# An antibody Fv against a helix-hairpin-helix protein

The target is a Balneolaceae protein containing a class 1 helix-hairpin-helix DNA-binding motif. Its site spans helices and connecting loops, with many acidic side chains and a few basic ones.

Target sequence: MEVPKETASETEAEEVEPVSDIININTASLQQLQKLDGIGPAYAQRILDYREANDGFDSIDELVNVKGIGEKRLENIRPYIKLED

Starting Fv: VH: QVQLVQSGAEVKKPGASVKVSCKASGYTVTDYTMHWVRQAPGQRLEWMGWIILGSGYARYSQKFQDRVTITRDTSTTTAYMELSSLRSEDTAVYYCALMPIDYDEGTLSIWGQGTMVTVSS VL: DIVMTQSPDSLAVSLGERATINCKSSQSVIWKSDGEDALAWYQQKPGQPPNLLIYWASTRASGVPDRFSGSGSGTDFTLTISSLQAEDVAVYYCHQSYKTPYTFGGGTKVEIK

Co-folded model of the target and the binder:
């Protein structure tokens, strides 16, 4: 099968969530960013826009420069994001 | 109402350093990013860098990266810009200015009064 | 770096007449996500810090008289003073906050004819 229905076992084993649940904000896609609680399509696109304009994030704290991401929203997502793999 | 008060004018010799302070009052520090902007006599404004006042994380213009340090002290609500290896072309008025976090206005809405730094041999 | 080019360098306008100042950026300063321009206008009088007039290209800052208006999008922007007053004698700057280093225009000195 295309993976996965069959190799689903393999891909599902590799899809074990623990480390892969932490999202790299410097490489994440629009879809991956939306997995973050409180980050819908609009906020995800704003993160991508900032990332493109500023050559990535050098600190997680820099997210407060993204429109609509204040300190409260940043603290809510901080445990689930990283800058590097 | 937020106010920014900067330290007084400075006269320096080439090769020295200067540290300009910017004290904020009437505000919540964590609501702003502070930027430093200078203006040489008769010239346009020039952005130097910013600091996120809540976390202390700073980012600098590449032009100043190796000579400028921006810091803050939350206990005194004061930020500092230190420029080292001064040259005569660093003669300028230095401003601190605030931009609200979350890009609320997307620009520098509150400015200090400016600090004149004169670099002369 | 995004170069901000203002024109004219100076202009003289009679009291009560319209003043028009142009700003062009070397690349677009528009956020794709919401179509807002990271473009501001500042007024600076001698011996004073800049004072915010307009942000997001066209939004008037609090306390700014309604004779000041901003327009344009992308790379071409205009500040208009619909009826010049004596207190409007100043240098005016455009400023982009889209991409670091955040850059200012060269300024436009407005004088009374």
């Amino acid at each position: 099968m295309e993976v996965p229905k069959e190799t689903a076992s393999e891909t599902e084993a590799e899809e074990v969530e623990p480390v892969s649940d932490i999202i790299n904000i410097n490489t994440a896609s629009l879809q991956q960013l939306q997995k973050l609680d409180g980050i819908g399509p609009a906020y995800a696109q704003r993160i991508l826009d900032y990332r493109e304009a500023n050559d990535g994030f050098d600190s997680i704290d820099e997210l407060v420069n993204v429109k609509g991401i204040g300190e409260k929203r940043l603290e809510n997502i901080r445990p689930y994001i990283k800058l590097e793999d | 109402q937020v106010q920014l008060v900067q330290s007084g004018a400075e006269v320096k010799k080439p090769g020295a350093s200067v540290k300009v302070s910017c004290k904020a009052s009437g505000y919540t520090v964590t609501d702003y990013t502070m930027h430093w902007v200078r203006q040489a006599p008769g010239q346009r404004l020039e952005w130097m860098g910013w600091i996120i006042l809540g976390s202390g994380y700073a980012r600098y213009s590449q032009k100043f990266q190796d000579r400028v340090t921006i810091t803050r002290d939350t206990s005194t609500t004061t930020a500092y810009m230190e420029l080292s290896s001064l040259r005569s072309e660093d003669t300028a008025v230095y401003y601190c200015a605030l931009m609200p976090i979350d890009y609320d206005e997307g620009t520098l809405s509150i400015w200090g009064q400016g600090t004149m730094v004169t670099v002369s041999s | 770096d995004i170069v901000m080019t203002q024109s004219p360098d100076s202009l003289a306008v009679s009291l009560g007449e319209r003043a028009t100042i142009n700003c062009k950026s070397s690349q677009s300063v528009i956020w794709k996500s919401d179509g807002e321009d990271a473009l501001a206008w500042y007024q600076q009088k001698p011996g004073q810090p800049p004072n915010l007039l307009i942000y997001w290209a066209s939004t008037r800052a609090s306390g700014v008289p309604d004779r000041f208006s901003g327009s344009g999008s992308g790379t071409d922007f205009t500040l208009t003073i619909s009826s010049l007053q004596a207190e409007d004698v100043a240098v005016y700057y455009c400023h982009q906050s889209y991409k670091t280093p955040y850059t200012f225009g060269g300024g436009t000195k407005v004088e009374i004819k």

Numbering is sequential along each chain, and the reference is the best design so far. All structures and binding effects are evaluated in silico, not measured.

## CDR-L1 and the heavy-chain loops

The first mutant pairs heavy-chain Y57->S with light-chain S33->D, and is predicted to bind more loosely than the starting reference. Heavy-chain S57 trades packing on target D58 and S59 for a hydrogen bond to D61. Light-chain D33 gains a salt bridge to target R46, but puts a negative charge beside D49, the serine's former hydrogen-bond partner. Repulsion or lost packing could be responsible.

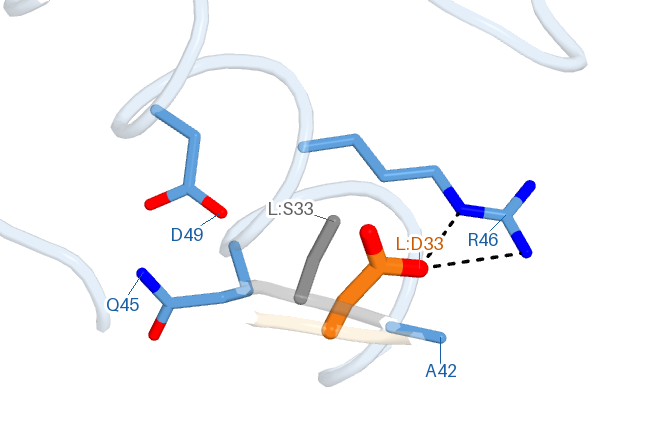
Light-chain S33->D near target R46 and D49, with the old side chain gray, the new one orange and target residues blue. Only one of the repeated predictions is pictured each time, with dashes for its possible hydrogen bonds; the discussion ignores those that don't recur across predictions.

Built from the same reference, the light-chain W31->Y and S33->Y mutant is the weaker binder in the model. Light-chain W31 lies against target D49 and A53, whereas the smaller tyrosine only grazes D49. Light-chain Y33 reaches target A42 but gives up R46 packing and the side-chain hydrogen bond to D49. Nearby, light-chain D34 switches its salt bridge from target K67 to R46.

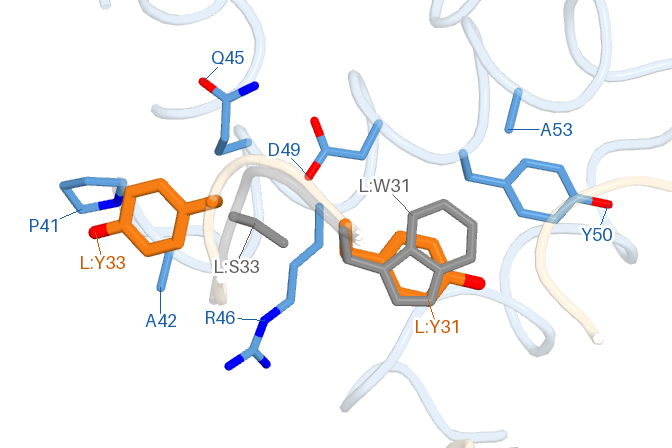
Light-chain W31->Y and S33->Y beside target A42, Q45, R46, D49 and A53.

I read heavy-chain T30->I with light-chain W31->Y as a predicted loss. Heavy-chain I30 loses the threonine's contact with target E71, and light-chain Y31 rests on target D49 without reaching A53. Both Y31 mutants fall short, suggesting that the broad indole covers this helix better, though neither isolates the swap.

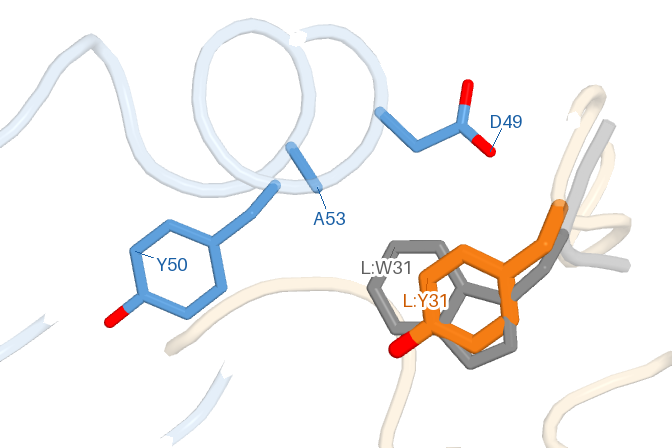
Light-chain W31->Y beside target D49, Y50 and A53.

Next come heavy-chain I52->R and light-chain K32->H, giving a looser predicted binder. Heavy-chain R52 keeps the packing on target D61 and V64 and adds salt bridges to D61 and E71, but approaches the positive R78. Light-chain H32 loses the lysine's salt bridge to target E52. Those costs may outweigh the new pairings.

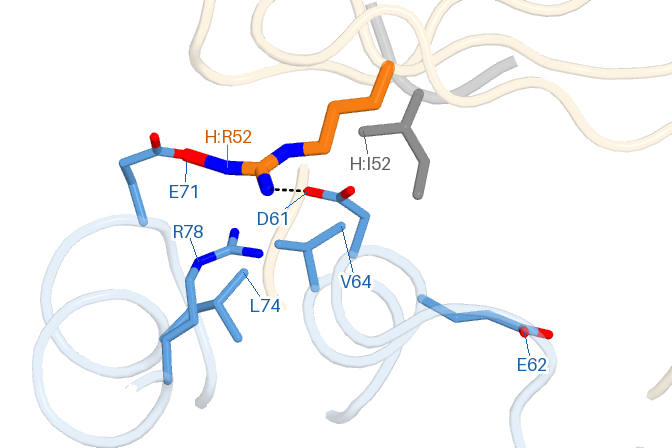
Heavy-chain I52->R among target D61, V64, E71 and R78.

## Aromatic residues of CDR-H2, CDR-H3 and CDR-L3

The mutant carrying heavy-chain Y103->F and light-chain Y98->W is computed to be weaker than the reference. Heavy-chain F103 adds target N65 to its K67 contact, and light-chain W98 adds target D49 to A53. Light-chain W31 leaves target A53 and picks up R46, Y50 and K67. With packing mostly gained, the contacts do not readily explain the loss.

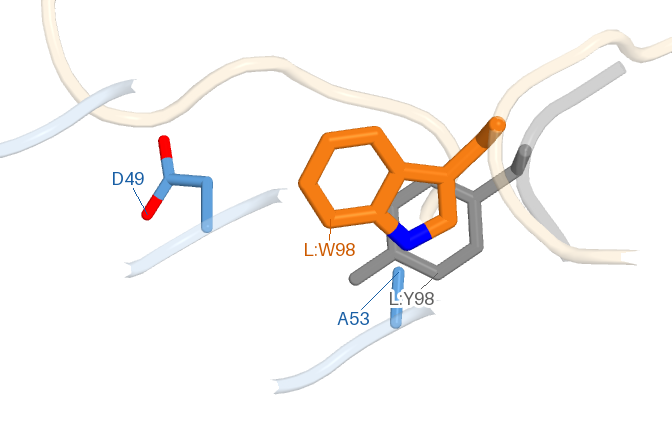
Light-chain Y98->W beside target D49 and A53.

As I see it, heavy-chain Y57->H with Y103->G is a gain for predicted binding, and this mutant becomes the reference. Heavy-chain H57 keeps a ring against target D58 and S59, while heavy-chain G103 merely brushes target V66 and K67. Heavy-chain R59 gains packing on target D58. Histidine may suit the acidic loop, or shedding a bulky ring may ease the fit of CDR-H3; the two effects cannot be separated.

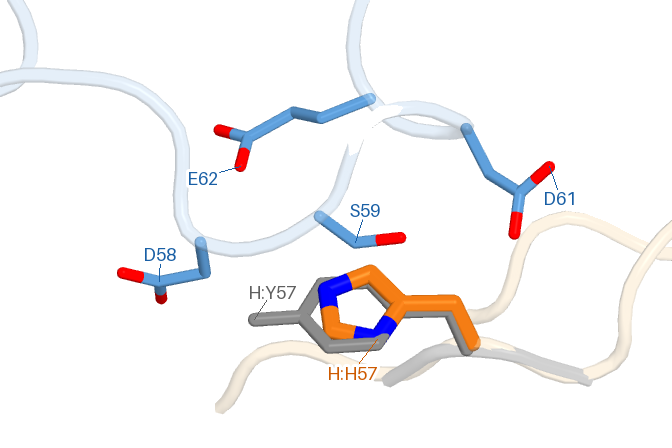
Heavy-chain Y57->H near target D58, S59, D61 and E62.

## Around the target's acidic loop and adjoining helices

Under evaluation now are heavy-chain R59->T and light-chain D34->Y, and the result is a far looser predicted binder. In the reference, heavy-chain R59 forms salt bridges with target D58 and E62 and a hydrogen bond to the N54 backbone, while light-chain D34 pairs with target K67. Both charges disappear. The mutant cannot be placed reliably on the target, so its new contacts are unknown.

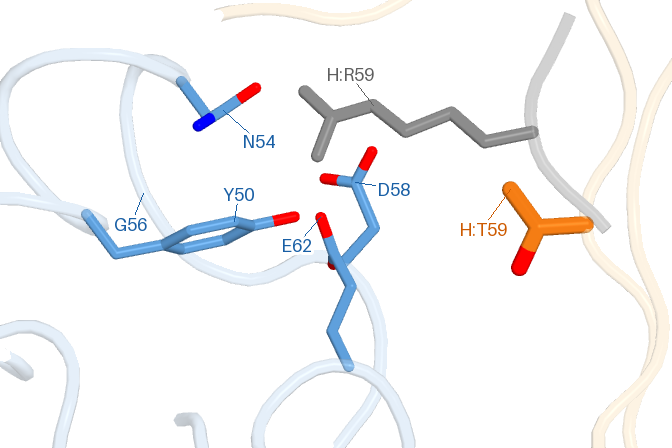
Heavy-chain R59->T with target N54, G56, D58 and E62.

Made from the reference, the light-chain T100->L mutant is modelled as neither stronger nor weaker, and is not kept. Threonine skims target N54, leucine skims A53 and N54, and light-chain K99 loses its packing on target A53. The position seems too peripheral for a larger hydrophobic group to matter.

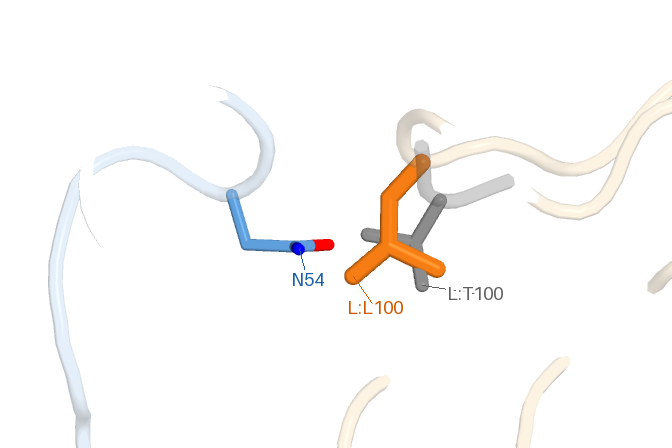
Light-chain T100->L near target N54.

I count heavy-chain T33->Y as a large predicted loss. The threonine's hydrogen bond to target N65 gives way to simple packing, and heavy-chain R59 stops packing against target D58. This lone swap suggests that the space facing target N65 suits a small polar group much better than a long aromatic one.

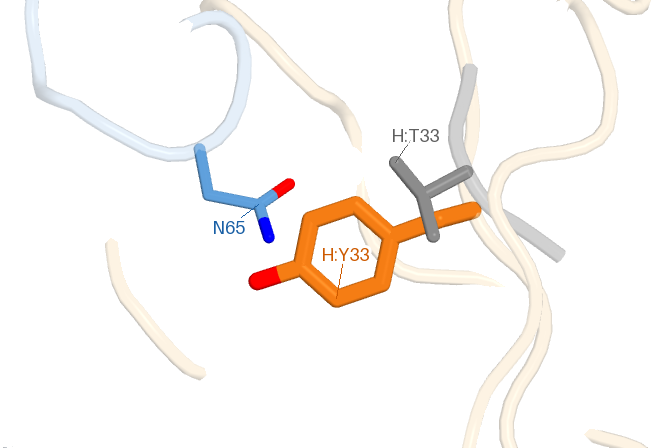
Heavy-chain T33->Y beside target N65.

With heavy-chain R59->L and light-chain D34->N, the binder is expected to be far looser than the reference. Again no trustworthy bound arrangement emerges. Leucine cannot replace the salt bridges to target D58 and E62, and asparagine keeps aspartate's shape without the charge that pairs with target K67. Lost charge pairing is a likely cause, but this mutant cannot apportion it.

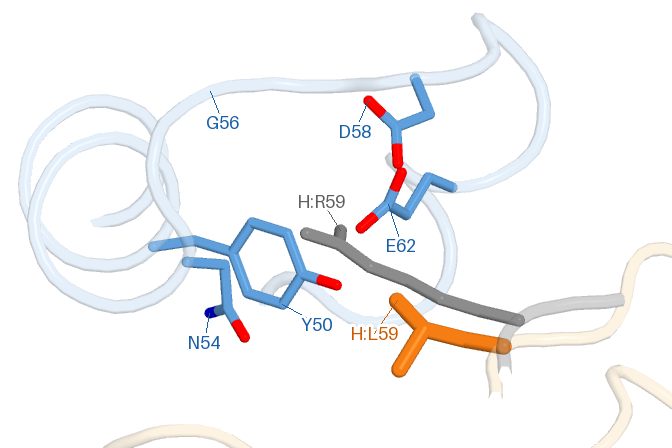
Heavy-chain R59->L with target N54, G56, D58 and E62.

## CDR-H3, CDR-H1 and CDR-L1

The heavy-chain M99->K mutant is the stronger binder by prediction, and becomes the reference. Neither side chain makes a lasting target contact, and heavy-chain D102 loses its backbone hydrogen bonds to target V64 and G68. The contacts do not explain the gain. Added positive charge near an acidic target is one possibility.

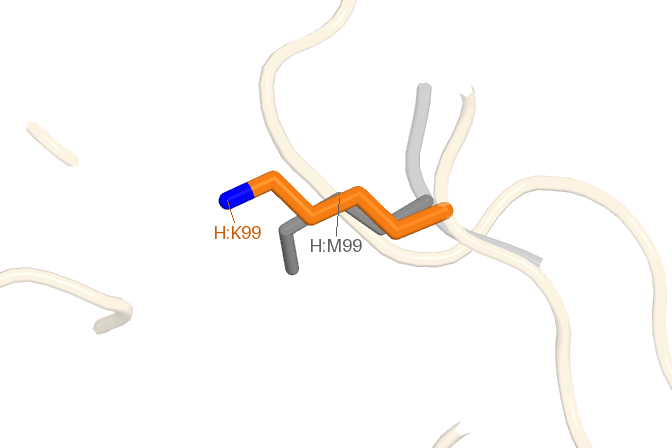
Heavy-chain M99->K, with no target residue close enough to draw.

To my eye, heavy-chain I101->N is a non-event for computed binding, so the reference stands. Asparagine sits against target V64 as isoleucine does, and heavy-chain D102 recovers its backbone bond to V64. This contact apparently does not require a hydrophobic side chain.

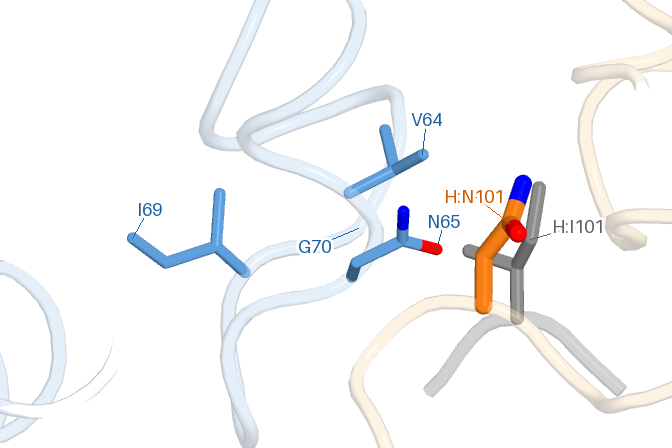
Heavy-chain I101->N near target V64, N65, I69 and G70.

Heavy-chain I101->N is then evaluated with light-chain S33->A, yielding a tighter predicted binder, and both swaps enter the reference. Light-chain A33 loses the hydroxyl's bond to target D49 but keeps the backbone bond and the packing on Q45 and R46. Heavy-chain N101 still meets target V64, while heavy-chain D102 bonds to the backbone of target V64 and G68 and touches I69. Light-chain D34 releases target K67.

Because the asparagine alone is neutral, the alanine appears to make the difference, by itself or in combination. A small methyl group may fit this helix without the cost of stripping water from a hydroxyl.

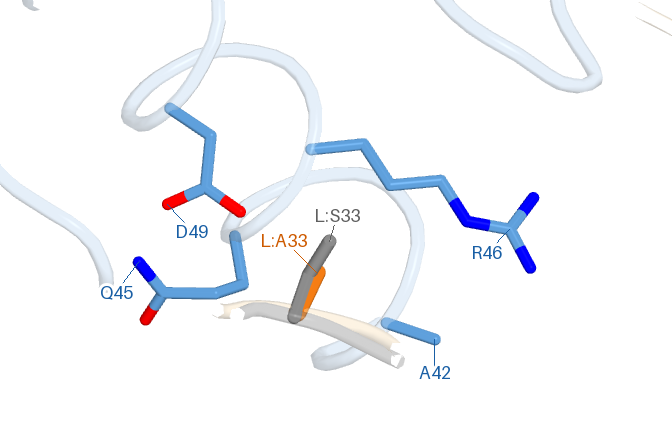
Light-chain S33->A beside target A42, Q45, R46 and D49.

Built on that reference, the heavy-chain T30->N and D31->G mutant has about the same predicted affinity and is set aside. Heavy-chain N30 has less contact with target E71 than threonine does, while heavy-chain G31 comes just within reach of it. Heavy-chain N101 gains a hydrogen bond to the same glutamate, so the changes may cancel.

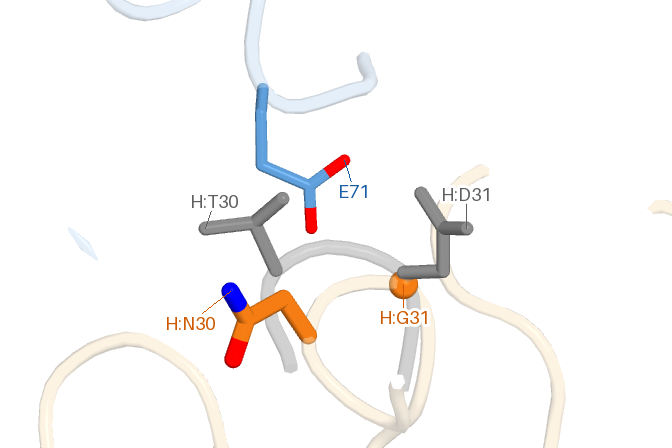
Heavy-chain T30->N and D31->G near target E71.

I take light-chain D34->Y as a loss for modelled binding. The aspartate, now paired with target R46, gives way to a ring lying against R46 and K67, and light-chain E36 loses its salt bridge to target K67. This basic patch seems to prefer acidic partners. The drop is smaller than when heavy-chain R59->T accompanies this swap, which points to a role for that arginine, although the references differ.

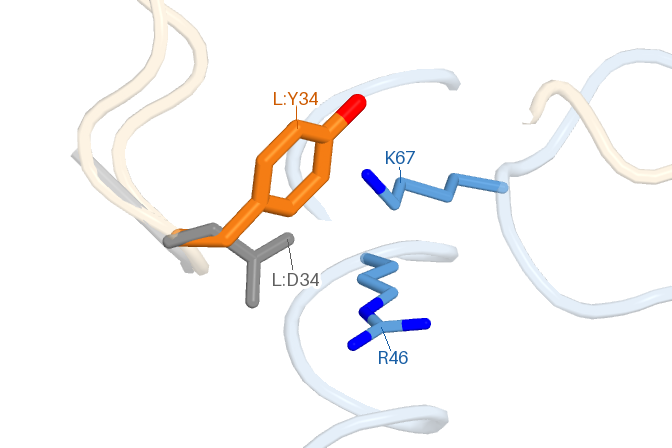
Light-chain D34->Y beside target R46 and K67.

## The whole interface

The best design carries heavy-chain Y57->H, M99->K, I101->N and Y103->G with light-chain S33->A. It is predicted to bind far better than the start, with a confidently modelled interface.

Final Fv: VH: QVQLVQSGAEVKKPGASVKVSCKASGYTVTDYTMHWVRQAPGQRLEWMGWIILGSGHARYSQKFQDRVTITRDTSTTTAYMELSSLRSEDTAVYYCALKPNDGDEGTLSIWGQGTMVTVSS VL: DIVMTQSPDSLAVSLGERATINCKSSQSVIWKADGEDALAWYQQKPGQPPNLLIYWASTRASGVPDRFSGSGSGTDFTLTISSLQAEDVAVYYCHQSYKTPYTFGGGTKVEIK

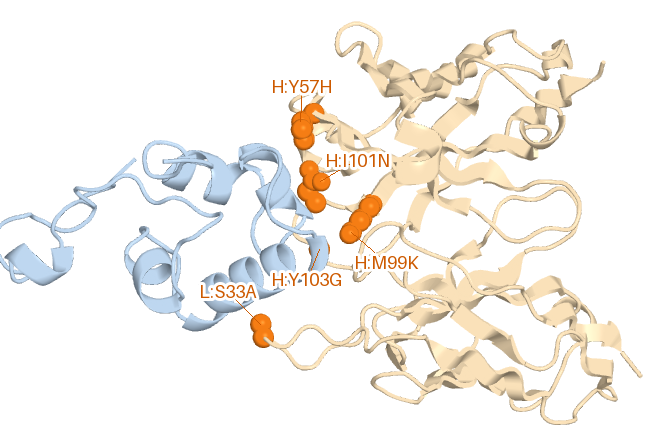
The final complex, with the target pale blue, the binder pale orange and side chains that differ from the start as orange spheres.

The predictions favor matched charges: heavy-chain R59 against target D58 and E62, light-chain D34 and E36 against target R46 and K67, and probably light-chain K32 against target E52. They favor small side chains at heavy-chain 33, where threonine bonds to target N65, and light-chain 33, where alanine meets the helix. Paired swaps give more tentative support to tryptophan at light-chain 31, isoleucine at heavy-chain 52 and a ring at heavy-chain 57. The preferred CDR-H3 combines K99, N101 and G103, with D102 bonding backbone to backbone with the target.

They argue against bulky rings at either position 33, removing the established charged partners, and placing a new charge beside a like one, even when it also gains a salt bridge.